A lysine on a loop of the target marks one end of this binding site, which otherwise runs mostly along helices and mixes hydrophobic patches with charged side chains. The target is a MalT-like TPR region domain-containing protein from Actinomycetes, possibly a single domain of it, and the binder is a 69-residue minibinder. All structures here are computer models, and every effect on binding is predicted from them rather than measured.

Target sequence: MLDEMQREATELFQAGEYTHALAEFSVLREIRARREGPYSLMCLCNLHDVIRCLVHLGKWEACEPLCRDLLAKYMFTHGPTDPDTVDVVGHMATTLSGLGRHTEAAELYGRTADALAAAGQHRKALVMRDAAAAALAGAPTARP

Starting binder: MREYIEEVLDLVDEYGISEEEFEKIVSRFNRMMNRYIKKFGKDGLAEEIEEIFARIFIFYLILKYEGRR

This is the structural model for those sequences.
Amino acid sequence: MLDEMQREATELFQAGEYTHALAEFSVLREIRARREGPYSLMCLCNLHDVIRCLVHLGKWEACEPLCRDLLAKYMFTHGPTDPDTVDVVGHMATTLSGLGRHTEAAELYGRTADALAAAGQHRKALVMRDAAAAALAGAPTARP
Amino acid sequence: MREYIEEVLDLVDEYGISEEEFEKIVSRFNRMMNRYIKKFGKDGLAEEIEEIFARIFIFYLILKYEGRR
Repeated sequence: MLDEMQREATELFQAGEYTHALAEFSVLREIRARREGPYSLMCLCNLHDVIRCLVHLGKWEACEPLCRDLLAKYMFTHGPTDPDTVDVVGHMATTLSGLGRHTEAAELYGRTADALAAAGQHRKALVMRDAAAAALAGAPTARP
Repeated sequence: MREYIEEVLDLVDEYGISEEEFEKIVSRFNRMMNRYIKKFGKDGLAEEIEEIFARIFIFYLILKYEGRR
């Protein structure tokens, strides 16, 4: 039942209908939070979907608190090196950069790189370090 | 409920949303809400679903029109 609605929202997202996909994912998230709890995998999936929509729409102010919430929850449920956690780090960093908070984006990437390296995932850690450097290069005062 | 209606009317005025634009959005949201009520309303969730949709509708208007002014 919810799977049909999830599929329809995903189709809207794939068609580039981000504002409508956002509305459907938000409703699904609310229902799942109330029925299954705010830490259920499907509820977190829908929050992740909402964040993807907001990133595509460039709605940084709305996106930032949701990214913080999901990242905190994924740190608890999945750990710092899980692919879903790392994906949300990317969304958070993009959001921070959209808000002009480039140093914070770089610091987030740097902490993620450290966690990946400590877990032996050195190629992924290098990707995160490159992302941290790129975030700083985008800062308004990065070019003298 | 009256609180949501007042907030919607304030947003319509603030963003200059035409009657035609507003009716299209309301129609689309009512269609979506009716699908959810059809699937979950017999479980006693109709009022809960209506409240969720009212909040999401306000959120949608803010996001769709916040750059217009």

The binder's helix 2 lies along the target from M1 to I31, while its helix 3 runs from the target's R35 past V27 to that lysine, K59. Each variant is compared with the template, the best design so far, and its mutations are kept only if it does better. Mutations always refer to the binder.

L63V is predicted to improve binding. The leucine, on helix 3, touches the target's K59 and forms a backbone hydrogen bond with it. Valine keeps both interactions and adds the target's L22 and L54, so the shorter side chain seems to settle better into this hydrophobic patch. The variant becomes the template.

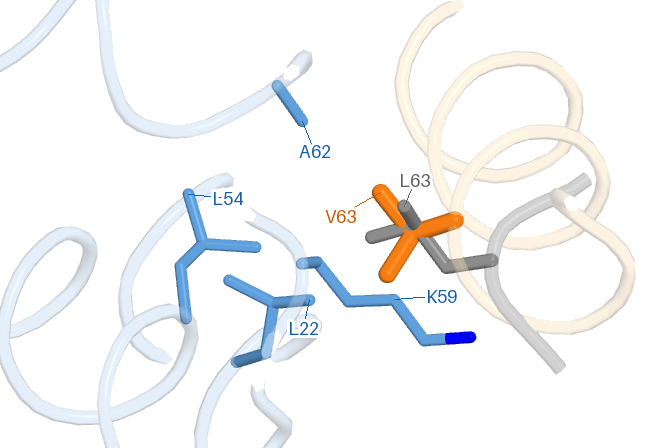
L63V beside the target's L22, L54, K59 and A62, with the old side chain gray, the new one orange and target residues blue. Each close-up shows one of several predicted models, with close polar atoms joined by dashes; a bond that most other predictions lack is treated as absent in the text.

R28Y/F40L, both on helix 2, is predicted to be advantageous. Like the arginine, Y28 rests against the target's H20 and hydrogen-bonds to it, now through the histidine's backbone. L40 keeps the phenylalanine's contacts with the target's M1 and M5 but loses L2. Neither mutation can be credited alone, and both are carried forward.

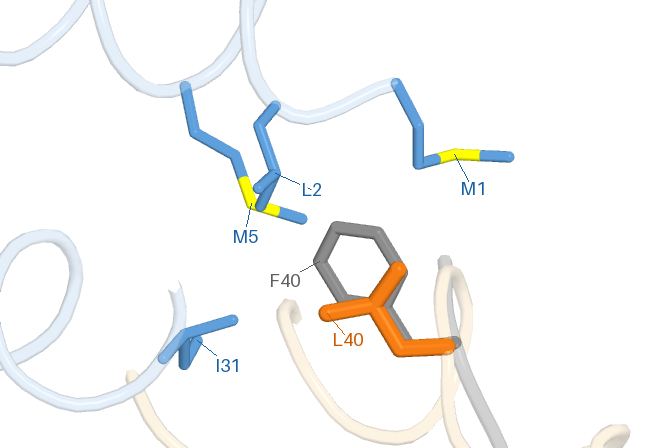
F40L with the target's M1, L2, M5 and I31.

M32L/F59W is predicted to be tolerated, with no real gain. On helix 2, L32 stays against the target's E24 but loses A23. On helix 3, tryptophan extends the phenylalanine's contact with the target's S26 to L22 and L54. The effects may cancel, or both may be negligible.

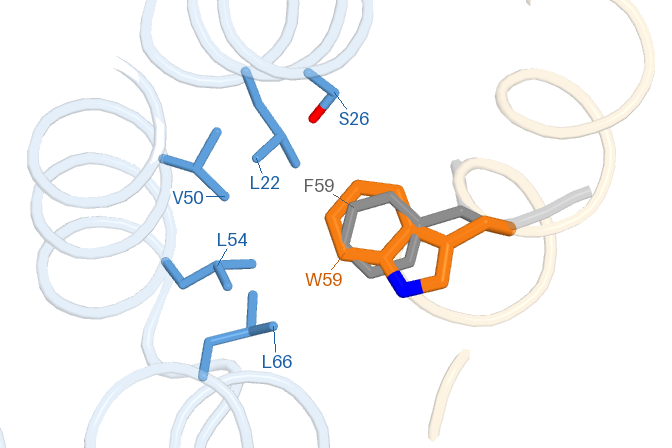
F59W among the target's L22, S26, V50, L54 and L66.

With M32V, computed binding is essentially unchanged. Valine also keeps the target's E24 and gives up A23, suggesting that methionine's extra reach matters little.

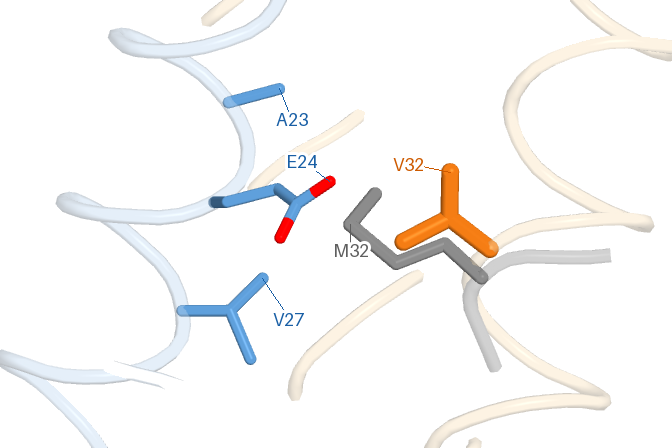
M32V facing the target's A23, E24 and V27.

E66R is predicted to impair binding severely. The glutamate, near the end of helix 3, touches the target's K59 and hydrogen-bonds to the backbone of E61, despite sharing that residue's charge. Arginine makes no lasting contact, and the binder docks differently. A positive charge near K59 may be to blame.

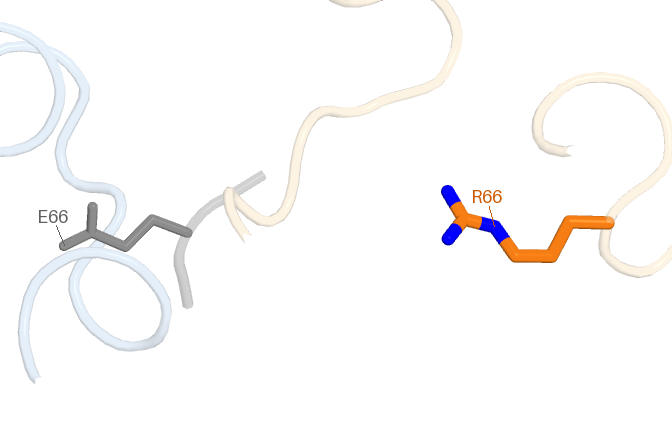
E66R with the earlier binder overlaid on the new pose and no target residue near enough to draw.

E66Q leaves predicted binding about level. Glutamine only grazes the target's E61, so the glutamate's contacts appear dispensable in this template. Relief of the repulsion from E61 may offset their loss.

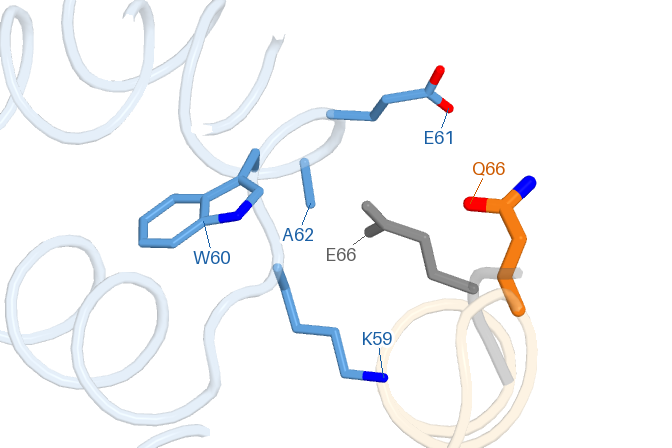
E66Q near the target's K59, W60, E61 and A62.

M32K is predicted to be highly damaging. Methionine lies against the target's A23 and E24, and lysine might seem a natural partner for that glutamate, yet the complex can no longer be modelled with confidence. Since leucine and valine are accepted here, the likely problem is a charge in a partly buried position.

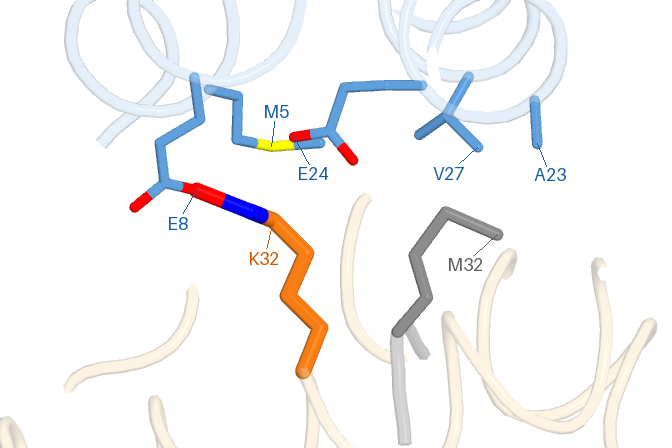
M32K with the target's M5, E8, A23, E24 and V27.

I52A is predicted to bind more weakly. In the middle of helix 3, isoleucine spans the target's V27, E30, I31 and R34, whereas alanine reaches only E30. The smaller side chain probably leaves a gap over the hydrophobic center of the site.

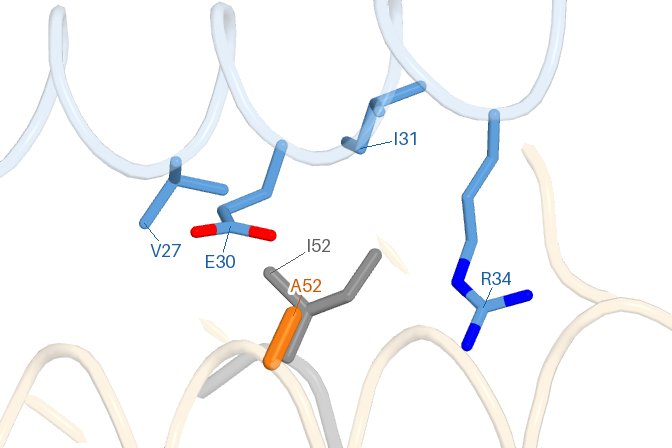
I52A opposite the target's V27, E30, I31 and R34.

For E48Q, computed binding hardly moves. This helix 3 glutamate forms salt bridges with the target's R34 and R35, while glutamine just brushes R34. Exposed salt bridges often contribute little because water competes for both partners, which may be the case here.

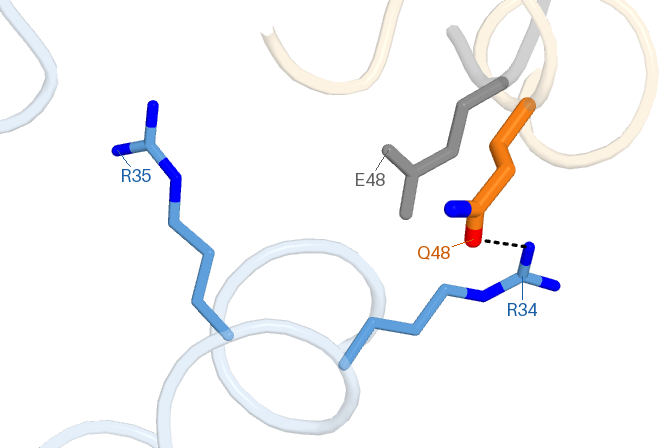
E48Q next to the target's R34 and R35.

Y28T/R35H is predicted to be tolerated but no better. Threonine gives up the tyrosine's hold on the target's H20. At binder position 35, on helix 2, histidine trades salt bridges with the target's E8 and E24 for a hydrogen bond to E8 and contact with M5. Neither replaced side chain looks essential, though the mutations could compensate for each other.

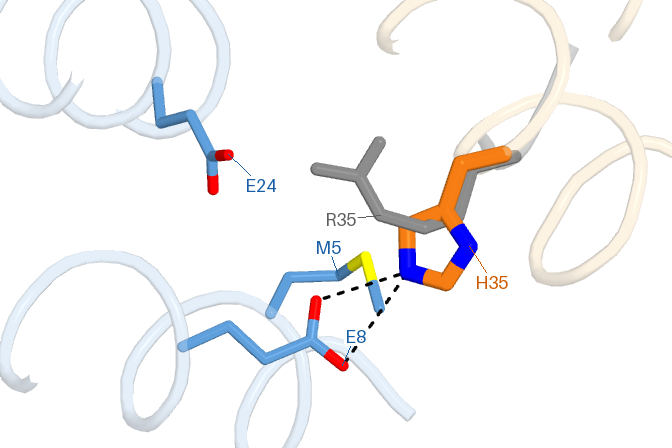
R35H with the target's M5, E8 and E24.

With V63W, computed binding goes down. Tryptophan keeps the target's L22 and the backbone hydrogen bond to K59, but swaps side-chain contact with L54 and K59 for S26. The large ring probably cannot sit where valine does.

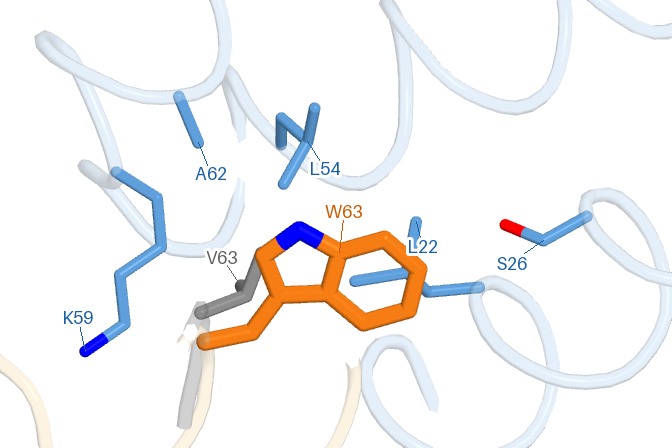
V63W among the target's L22, S26, L54, K59 and A62.

I52F/E66L is predicted to bind far more weakly. F52 retains the target's V27, E30 and I31 but loses R34, and L66 keeps none of the glutamate's contacts with K59 and E61. The binder also changes pose. Crowding at the center or an unpartnered leucine at the edge could be responsible, and this variant cannot separate them.

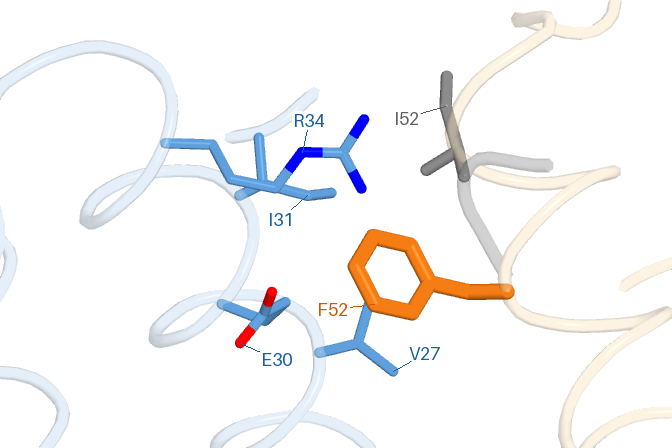
I52F against the target's V27, E30, I31 and R34, with the earlier binder overlaid on the new pose.

Y36L is predicted to be damaging. From helix 2, tyrosine covers the target's M5, V27, L28 and I31 and hydrogen-bonds to E24. Leucine touches only M1 and I31, and the binder's neighboring R35 loses its salt bridge to E24. This broad patch seems to suit a large ring with a polar tip.

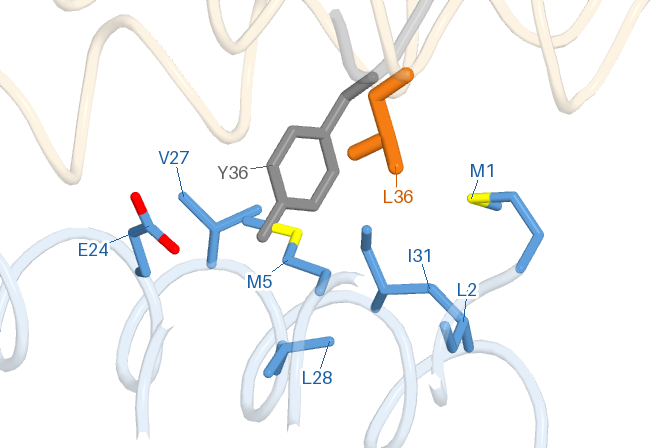
Y36L with the target's M1, L2, M5, E24, V27, L28 and I31.

G67D is predicted to bind more tightly. Glycine, at the end of helix 3, has no lasting contact, while aspartate forms a salt bridge with the target's K59, a plausible source of the gain. Helix 2 contacts shift too: Y28 replaces Y36 in hydrogen-bonding to the target's E24, and the binder's R35 moves from E24 to E4. This is the new template, in which E66 also pairs with K59.

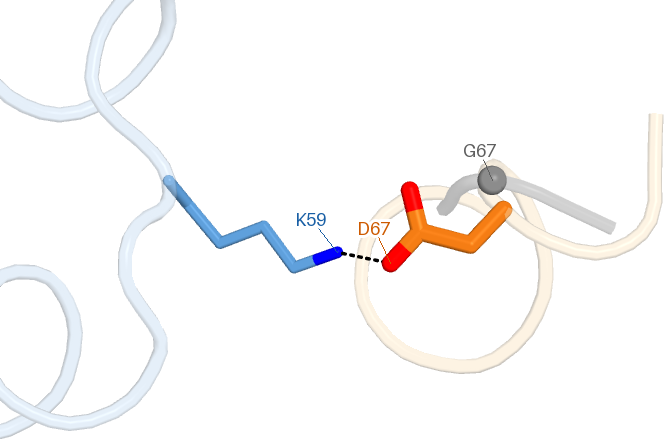
G67D and the target's K59, with the earlier binder overlaid on the new pose.

E66N is predicted to impair binding. Asparagine makes only a glancing contact with the target's K59, and the salt bridge is lost. Glutamine was tolerated when E66 had no such bridge, so the charge may matter more in this template, or asparagine may simply be too short.

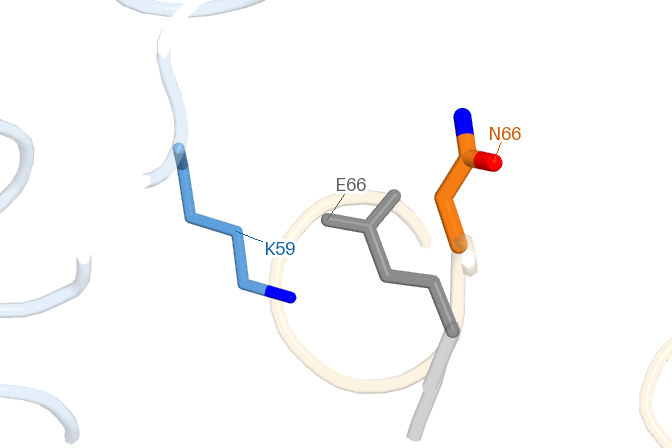
E66N beside the target's K59.

Computed binding goes down sharply with V63D. The backbone hydrogen bond survives, but valine's side-chain contacts with the target's L22 and K59 disappear, and the binder's F59 also loses L22. Although a lysine is close, this position faces a hydrophobic patch, where stripping water from a carboxylate is probably costly.

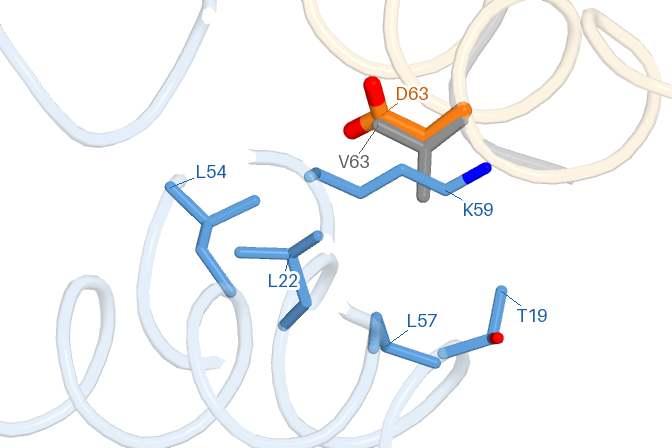
V63D among the target's T19, L22, L54, L57 and K59.

F59M is predicted to be tolerated, with binding about the same. In this template phenylalanine meets the target's L22, L54 and A62, and methionine keeps only L22. An aromatic ring therefore seems optional, at least when the replacement is hydrophobic.

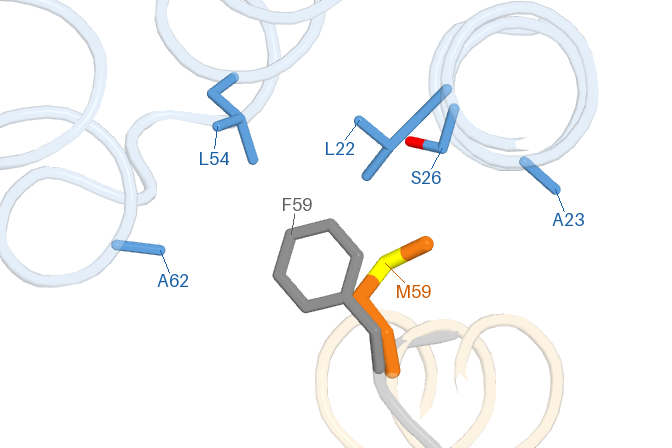
F59M with the target's L22, A23, S26, L54 and A62.

E51L is predicted to bind more weakly. The glutamate, on helix 3, forms a salt bridge with the target's R34, and leucine finds no stable partner. Losing that pairing while exposing a hydrophobic side chain may explain the drop.

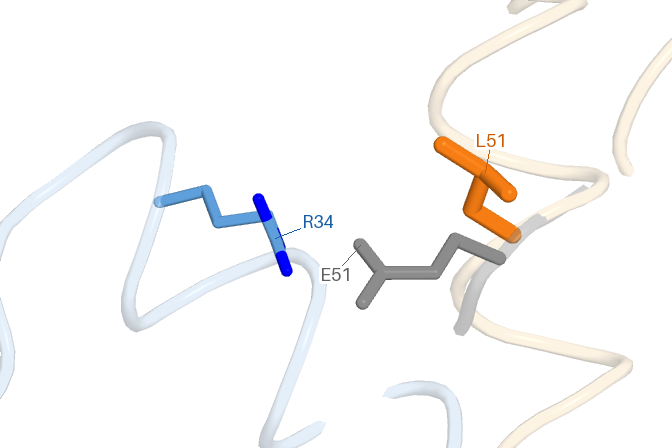
E51L near the target's R34.

The best design overall is R28Y/F40L/L63V/G67D, which has a confidently modelled interface and is predicted to bind far more tightly than the starting binder.

Final binder: MREYIEEVLDLVDEYGISEEEFEKIVSYFNRMMNRYIKKLGKDGLAEEIEEIFARIFIFYLIVKYEDRR

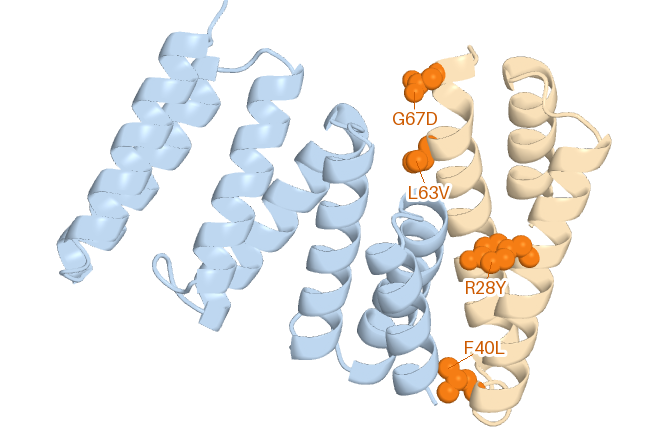
The final complex, with the target pale blue, the binder pale orange and the side chains that differ from the start as orange spheres.

The predictions favor a well-fitted hydrophobic core with acidic side chains at its edges. At the center, the binder's Y36 and I52 cover the target's M5, V27 and I31, and shrinking either is unfavorable. Position 63 does best with a compact valine against the target's L22, rather than leucine, tryptophan or especially aspartate. Binder positions 32 and 59 accept several hydrophobic side chains, while 28, 35 and 48 also appear to allow some variation.

At the edges, the models favor D67 and E66 beside the target's K59, and E51 opposite its R34. They argue against lysine at binder position 32, arginine at 66 and leucine at 51. Placement seems to matter as much as charge: aspartate near the target's K59 is predicted to help from position 67 and to do great harm from position 63.